Side-chain swaps in a minibinder against a FUR family regulator

The surface this binder covers belongs to a bacterial FUR family transcriptional regulator. It runs along a helix bearing threonines, a tyrosine and several charged side chains, and continues onto neighboring strands and loops.

The target sequence is: MKLDKIEMEHRVENFIMQCRELRIKVTPQRIAIYKELSSTGEHPSAEIIYKKIKKYYPNISLTTIYRTLETFEKLGIISVANILHDAARYDANLNPHHHLVCVVCKRVEDFYDDSLSNLTIPEESLDNYKVLGYSIQLNGICKECQKKKS

The 66-residue binder, which meets it with two helices and the loop between them, starts as: SEYERVKREYERIERAYWAYRAEDDPPDDSDGADDSPAAKAEFRRHHRINWNMRYRYFQAKKRHFQ

Modelled complex:
Amino acid sequence: MKLDKIEMEHRVENFIMQCRELRIKVTPQRIAIYKELSSTGEHPSAEIIYKKIKKYYPNISLTTIYRTLETFEKLGIISVANILHDAARYDANLNPHHHLVCVVCKRVEDFYDDSLSNLTIPEESLDNYKVLGYSIQLNGICKECQKKKS
Amino acid sequence: SEYERVKREYERIERAYWAYRAEDDPPDDSDGADDSPAAKAEFRRHHRINWNMRYRYFQAKKRHFQ
């Protein structure tokens, strides 16, 4: 999955704000690691991220990459996309969560709502499926885009 | 239960892993950590043990709440 330049800038700005709120330092290495996670539709391992980041920061250590990712996970900045026997895969998109997508500017916002996360679906509608989970995406027009169209 | 036994073991191993990390890690915004092949191999071994136990815990949790 590819992100355009504007969306990437918004995600990086949000990441910086999260770091400051959580009182962790914002460094060029941490921004680069977050950007790598946000720019890919793949769920990379720490080893893959290390190889990519080391090309731009040759003095970075493997333990720094792992420490950064583990810190991001513990603080809720990123999540583990799946648990594989051999390695963790990381996702900058927290799980579980829902999205608000502006179809005009393509802004994507996360939202969490207890009622939407705990929907009761009538058994008749499930056609005997065993439901394992769900996520909701709302497509719309953000307030800023609504103002520009008026 | 098996789930509770596995959960306690995971919590013990996770605590040991983080204790190891605190003793051997420099601050996150410092790049003074030893990145020699031997240091990387030792770190990977510690991480593998913790990760394998986390996986076993996840599987036990799935079986228990199935």
């Amino acid at each position: 999955m590819k992100l355009d330049k504007i969306e990437m800038e918004h995600r990086v700005e949000n990441f910086i704000m999260q770091c400051r709120e959580l009182r962790i330092k914002v460094t060029p290495q941490r921004i680069a690691i977050y950007k790598e996670l946000s720019s890919t539709g793949e769920h990379p391992s720490a080893e893959i991220i290390y190889k990519k980041i080391k090309k731009y920061y040759p003095n970075i250590s493997l333990t720094t990459i792992y420490r950064t990712l583990e810190t991001f996970e513990k603080l809720g900045i990123i999540s583990v996309a799946n648990i594989l026997h051999d390695a963790a895969r990381y996702d900058a998109n927290l799980n579980p969560h829902h999205h608000l997508v502006c179809v005009v500017c393509k802004r994507v916002e996360d939202f969490y709502d207890d009622s939407l996360s705990n929907l009761t679906i009538p058994e008749e509608s499930l056609d005997n499926y065993k439901v394992l989970g769900y996520s909701i995406q709302l497509n719309g027009i953000c307030k800023e885009c609504q103002k520009k169209k008026s | 239960s098996e789930y509770e036994r596995v959960k306690r073991e995971y919590e013990r191993i996770e605590r040991a892993y983080w204790a190891y990390r605190a003793e051997d890690d420099p601050p996150d915004d410092s790049d003074g950590a030893d990145d020699s092949p031997a240091a990387k191999a030792e770190f990977r071994r510690h991480h593998r043990i913790n990760w394998n136990m986390r996986y076993r815990y996840f599987q036990a949790k799935k079986r228990h709440f199935q």

All structures and binding effects described here are computed predictions, not measurements. Each trial is compared with the parent sequence, meaning the best design so far, and swaps carry forward only if they improve on it.

Trial 1 swaps Asp25 to Ala and Asp31 to Leu in the binder's loop, and with both the complex is predicted to be far less stable. Neither aspartate has a steady target contact in the parent, yet the variant cannot be placed reliably on the target. The contacts do not explain the loss.

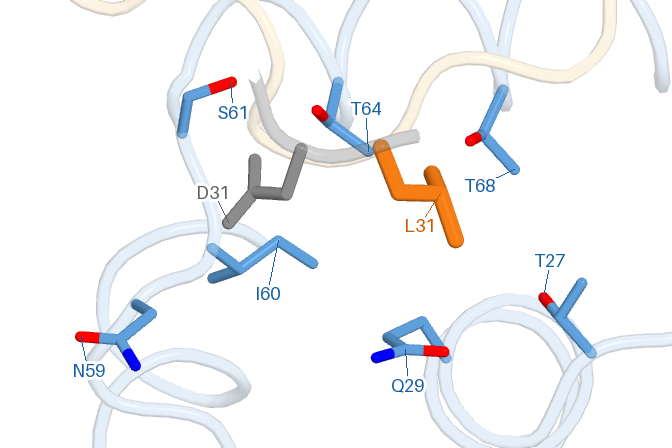
Asp31 to Leu near target Thr27, Gln29 and Thr64, with the old side chain gray, the new one orange and target residues blue. In every panel, a dashed line is a polar contact in that particular model; a bond that most other predictions lack is treated as absent in the text.

In trial 2, Asp31 to Ala alone sharply reduces predicted binding. Again no dependable complex emerges, so replacing this aspartate is enough to do the damage. It may help shape the loop or supply a useful negative charge.

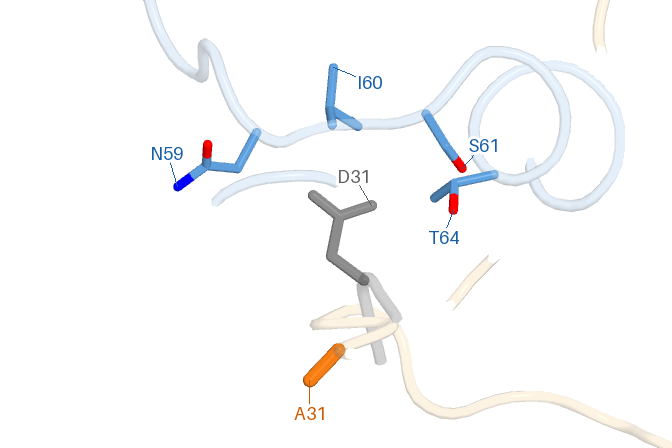
Asp31 to Ala, laid onto the parent's pose near target Asn59, Ile60, Ser61 and Thr64.

For the Asp35 to Ala variant of trial 3, the computed strength of binding shrinks greatly. In the parent, this loop aspartate forms a salt bridge with target Lys54, hydrogen bonds to Tyr50 and the Leu62 backbone, and rests against Ser61. Alanine's methyl group cannot make those polar links, which probably accounts for the loss.

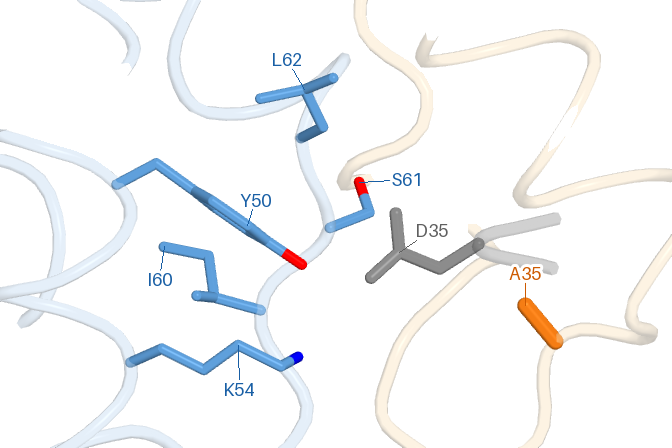
Asp35 to Ala, laid onto the parent's pose beside target Tyr50, Lys54, Ser61 and Leu62.

With Lys40 to Phe and His47 to Ile in place, both in the second helix, the binder of trial 4 is expected to fall far short of the parent sequence. Lys40 hydrogen bonds to target Tyr50 and touches Leu62, while His47 lies against target Tyr66. The hydrophobic replacements leave the binder's placement uncertain, and either could be responsible.

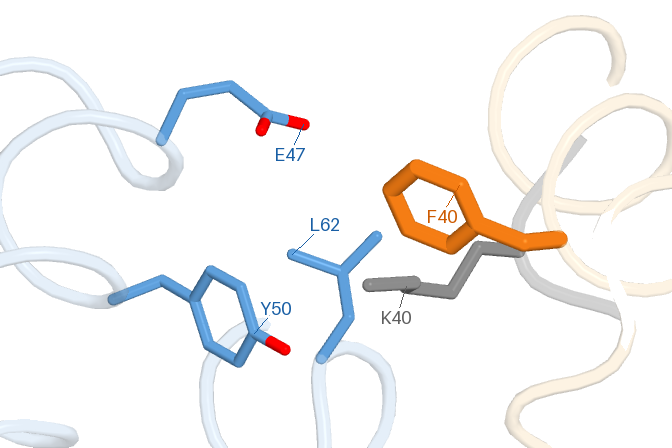
Lys40 to Phe, laid onto the parent's pose near target Glu47, Tyr50 and Leu62.

Given Tyr17 to Phe in trial 5, the binder is predicted to bind much worse. This first-helix tyrosine leans on target Glu70 and hydrogen bonds to it. Phenylalanine keeps the ring and lacks only the hydroxyl, which suggests that the hydrogen bond matters.

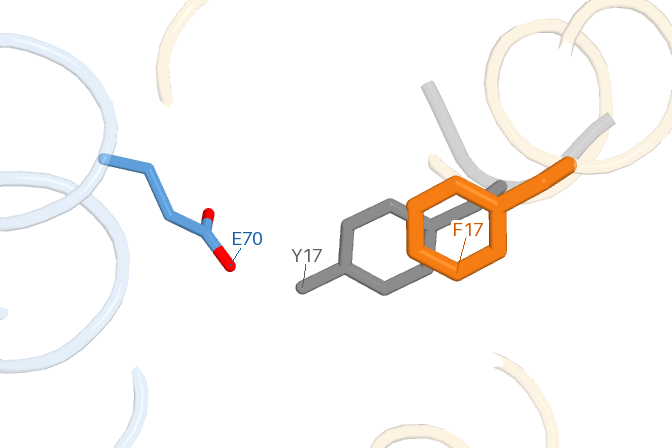
Tyr17 to Phe, laid onto the parent's pose beside target Glu70.

Trial 6 installs Asp29 to Gly and Phe58 to Glu, and the modelled result is a superior binder. In the loop, Asp29 has no steady partner, whereas Gly29 grazes target Gln29, Ile60 and Thr64. In the second helix, Glu58 meets target Ile83 as the phenylalanine does. Glycine may let the loop settle closer, but neither swap is tested alone. Both join the parent sequence.

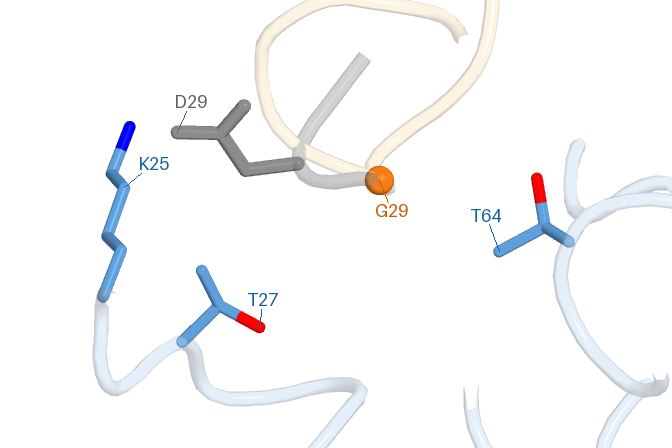
Asp29 to Gly near target Lys25, Thr27 and Thr64.

When the binder acquires Phe43 to Tyr in trial 7, the complex is predicted to be less stable. Phe43, in the second helix, sits against target Thr63 and Tyr66. The variant has no reliable placement, perhaps because the added hydroxyl lacks room or a partner.

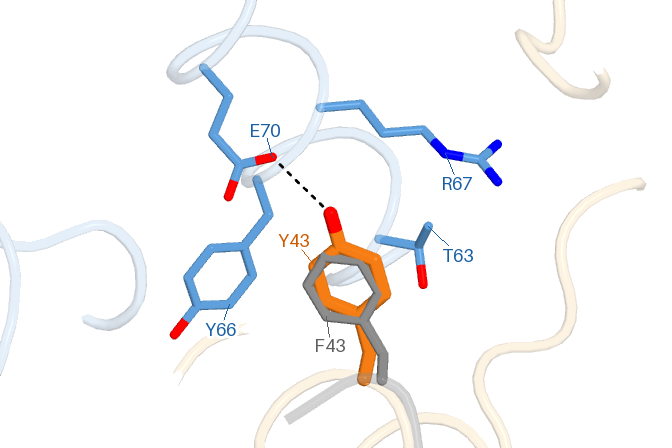
Phe43 to Tyr among target Thr63, Tyr66, Arg67 and Glu70.

In trial 8, Glu14 to Pro together with Asp25 to Pro greatly reduces computed binding. The parent's Glu14 forms a salt bridge with target Lys74, while Asp25 has no steady contact. Proline removes both charges, tends to break helices such as the one holding position 14, and stiffens loops. Any of these effects could contribute.

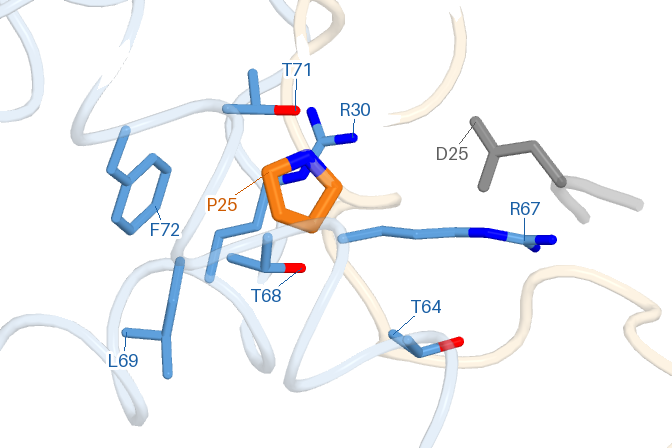
Asp25 to Pro, laid onto the parent's pose near target Arg30, Arg67 and Thr71.

For trial 9's Phe43 to Leu variant, the predicted strength of binding drops. Leucine is still hydrophobic, but no trustworthy complex forms in the model. Together with the tyrosine result, this suggests that target Thr63 and Tyr66 suit a flat ring without a polar tip.

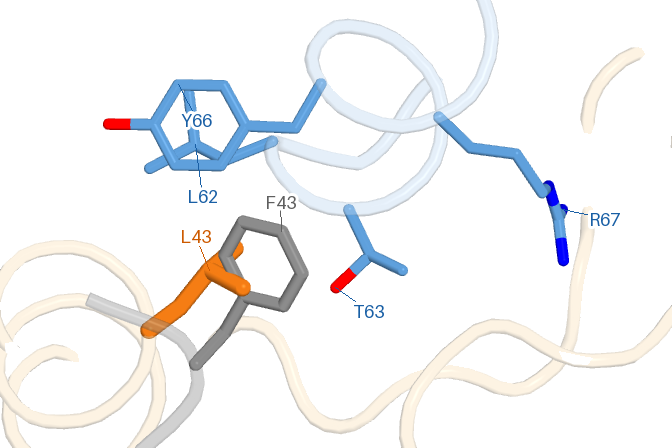
Phe43 to Leu near target Leu62, Thr63, Tyr66 and Arg67.

With Arg44 to Met in place in trial 10, the binder is predicted to outperform the parent sequence. Arg44, in the second helix, pairs with target Glu47 and touches Leu62. Met44 instead lies against Thr63 and Tyr66, where a flexible nonpolar chain plausibly fits well, and the whole binder shifts. Its Asp35 lets go of target Tyr50, Lys54 and Ser61. In exchange, its Arg21 hydrogen bonds to target Thr71, its Gly29 backbone bonds to target Arg30, and its Lys40 reaches target Thr63. Met44 carries forward.

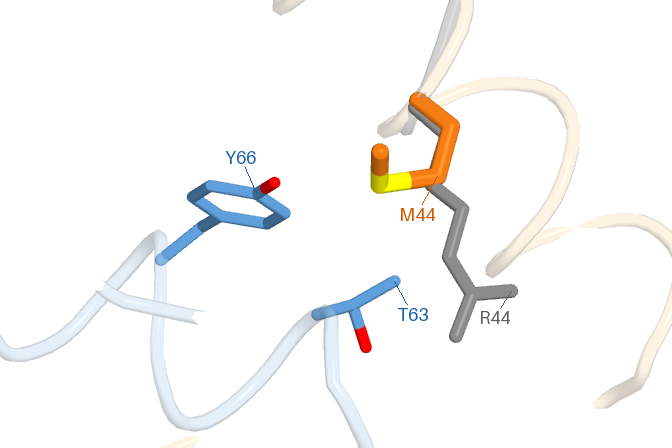
Arg44 to Met beside target Thr63 and Tyr66, with the old binder laid onto the new pose.

Given Tyr17 to Lys in trial 11, the binder is expected to bind far worse. Lysine might seem a natural partner for target Glu70, but the variant finds no convincing position. Since phenylalanine also fares badly, the site appears to need both ring and hydroxyl.

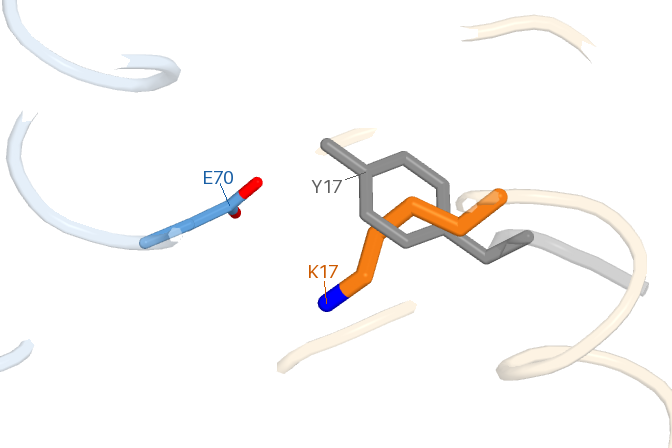
Tyr17 to Lys beside target Glu70.

With Asp25 to Tyr and His47 to Tyr installed, trial 12 yields a much inferior binder in the prediction. In the current parent, Asp25 forms a salt bridge with target Arg67, and His47 touches target Tyr66 and hydrogen bonds to Glu70. The tyrosines still touch those residues but make neither polar link. Those losses may outweigh a new hydrogen bond from the binder's Asp31 backbone to target Thr64, though the swaps cannot be judged separately.

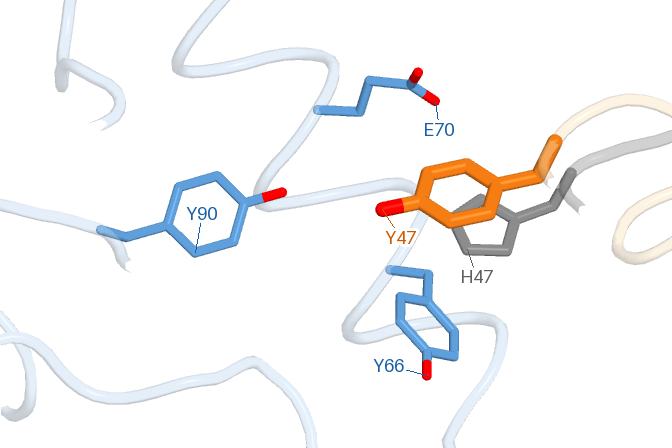
His47 to Tyr near target Tyr66, Glu70 and Tyr90.

Once the binder acquires Met44 to Lys in trial 13, the modelled complex is far less stable. Lysine gives up methionine's contact with target Thr63 and Tyr66 and finds no steady substitute. The links from binder Gly29 to target Arg30 and from binder Lys40 to target Thr63 also vanish. As methionine beats arginine too, this spot seems to disfavor positive charge.

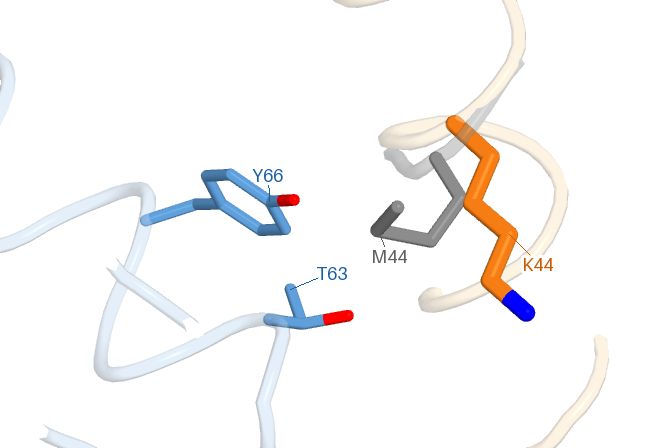
Met44 to Lys beside target Thr63 and Tyr66.

In trial 14, Trp51 to Phe boosts predicted binding. From the second helix, tryptophan covers Ile83, Ala87 and Ala88 on the target's strands. Phenylalanine keeps these and adds His85 and Asp86 in the intervening loop, possibly because the smaller ring nestles closer. Phe51 enters the parent sequence.

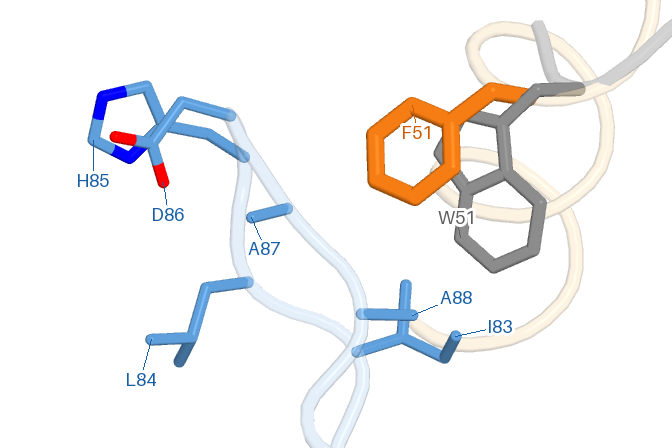
Trp51 to Phe against target residues Ile83 through Ala88.

For the Phe43 to Asp variant of trial 15, the expected strength of binding falls steeply. The parent's ring now contacts target Arg67 as well as Thr63 and Tyr66. Aspartate could in principle pair with the arginine, but no reliable complex results, probably because a short charged group cannot replace the ring's packing.

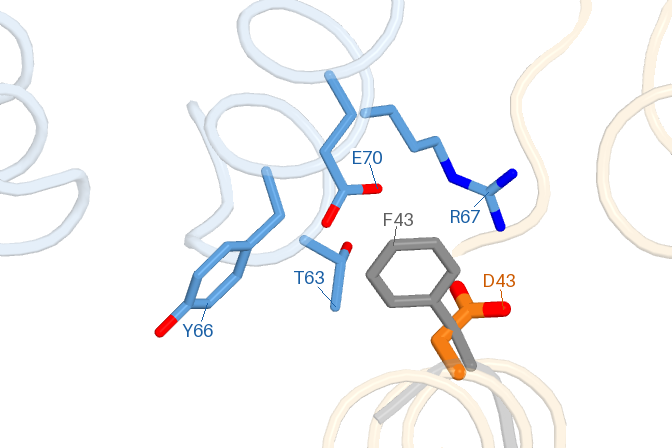
Phe43 to Asp, laid onto the parent's pose among target Thr63, Tyr66, Arg67 and Glu70.

With Trp18 to Glu and Met44 to Trp in place in trial 16, the binder is predicted to trail the parent sequence by a wide margin. Trp18, in the first helix, lies across target Glu70 and Lys74, and Met44 against target Thr63 and Tyr66. Glutamate may repel Glu70, or tryptophan may crowd the methionine's site, but the paired swaps leave this unresolved.

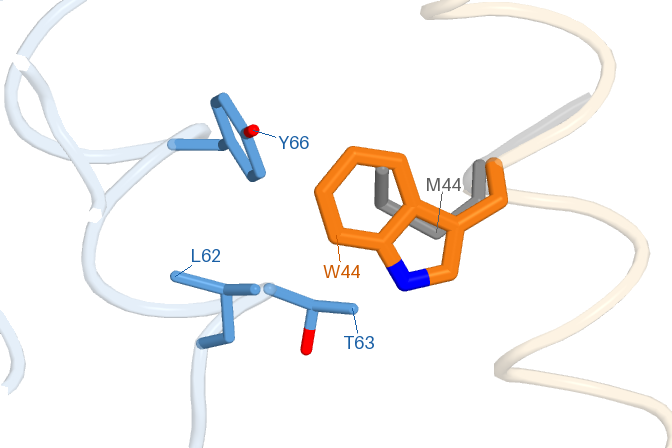
Met44 to Trp, laid onto the parent's pose near target Leu62, Thr63 and Tyr66.

Given Asp24 to Asn and Gly32 to Ser in trial 17, the binder is expected to bind better. Position 24, in the first helix, loses its salt bridge with target Arg67, and loop position 32 has no steady contact before or after. Binder Asp31, however, gains a hydrogen bond to target Thr27 and contact with Gln29. The benefit may therefore come indirectly, through loop shape, with neither swap separately credited. Both are kept.

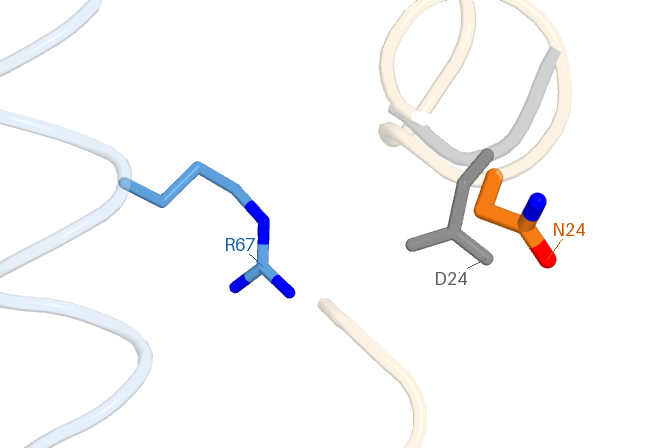
Asp24 to Asn near target Arg67.

The best design overall combines Asp24 to Asn, Asp29 to Gly, Gly32 to Ser, Arg44 to Met, Trp51 to Phe and Phe58 to Glu. It is predicted to bind far better than the start, with a confidently modelled interface.

Its sequence is: SEYERVKREYERIERAYWAYRAENDPPDGSDSADDSPAAKAEFMRHHRINFNMRYRYEQAKKRHFQ

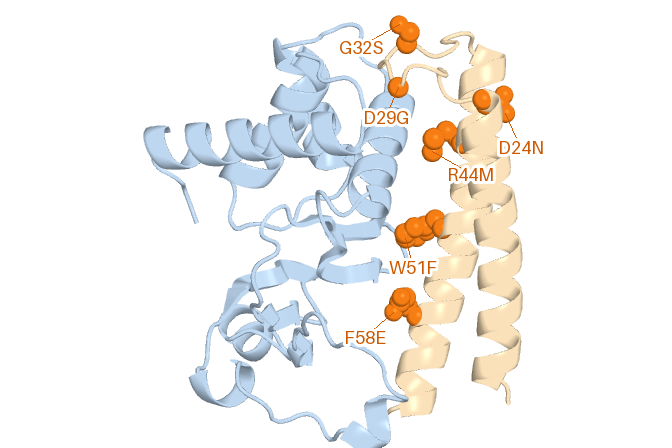
The whole final complex, with the target pale blue, the binder pale orange and side chains that differ from the start as orange spheres.

Against this target, the predictions favor nonpolar side chains of the appropriate shape on the binder's second helix: Phe43 and Met44 over target Thr63 and Tyr66, and phenylalanine rather than tryptophan at 51 against the stretch from Ile83 to Ala88. They also favor binder Tyr17 as a hydrogen-bonding partner for target Glu70, which binder Trp18, Arg21 and His47 contact as well. In the loop, the favored design keeps Asp31, which ends up paired with target Arg30, and Asp25, paired with target Arg67, alongside a glycine at 29.

The predictions argue against Phe or Lys at binder position 17, Ala at 31, Tyr, Leu or especially Asp at 43, and positive charge at 44. Ala at 35 is also disfavored, though it is tested only before the binder shifts. The evidence for the other edited positions comes from paired swaps and deserves more caution.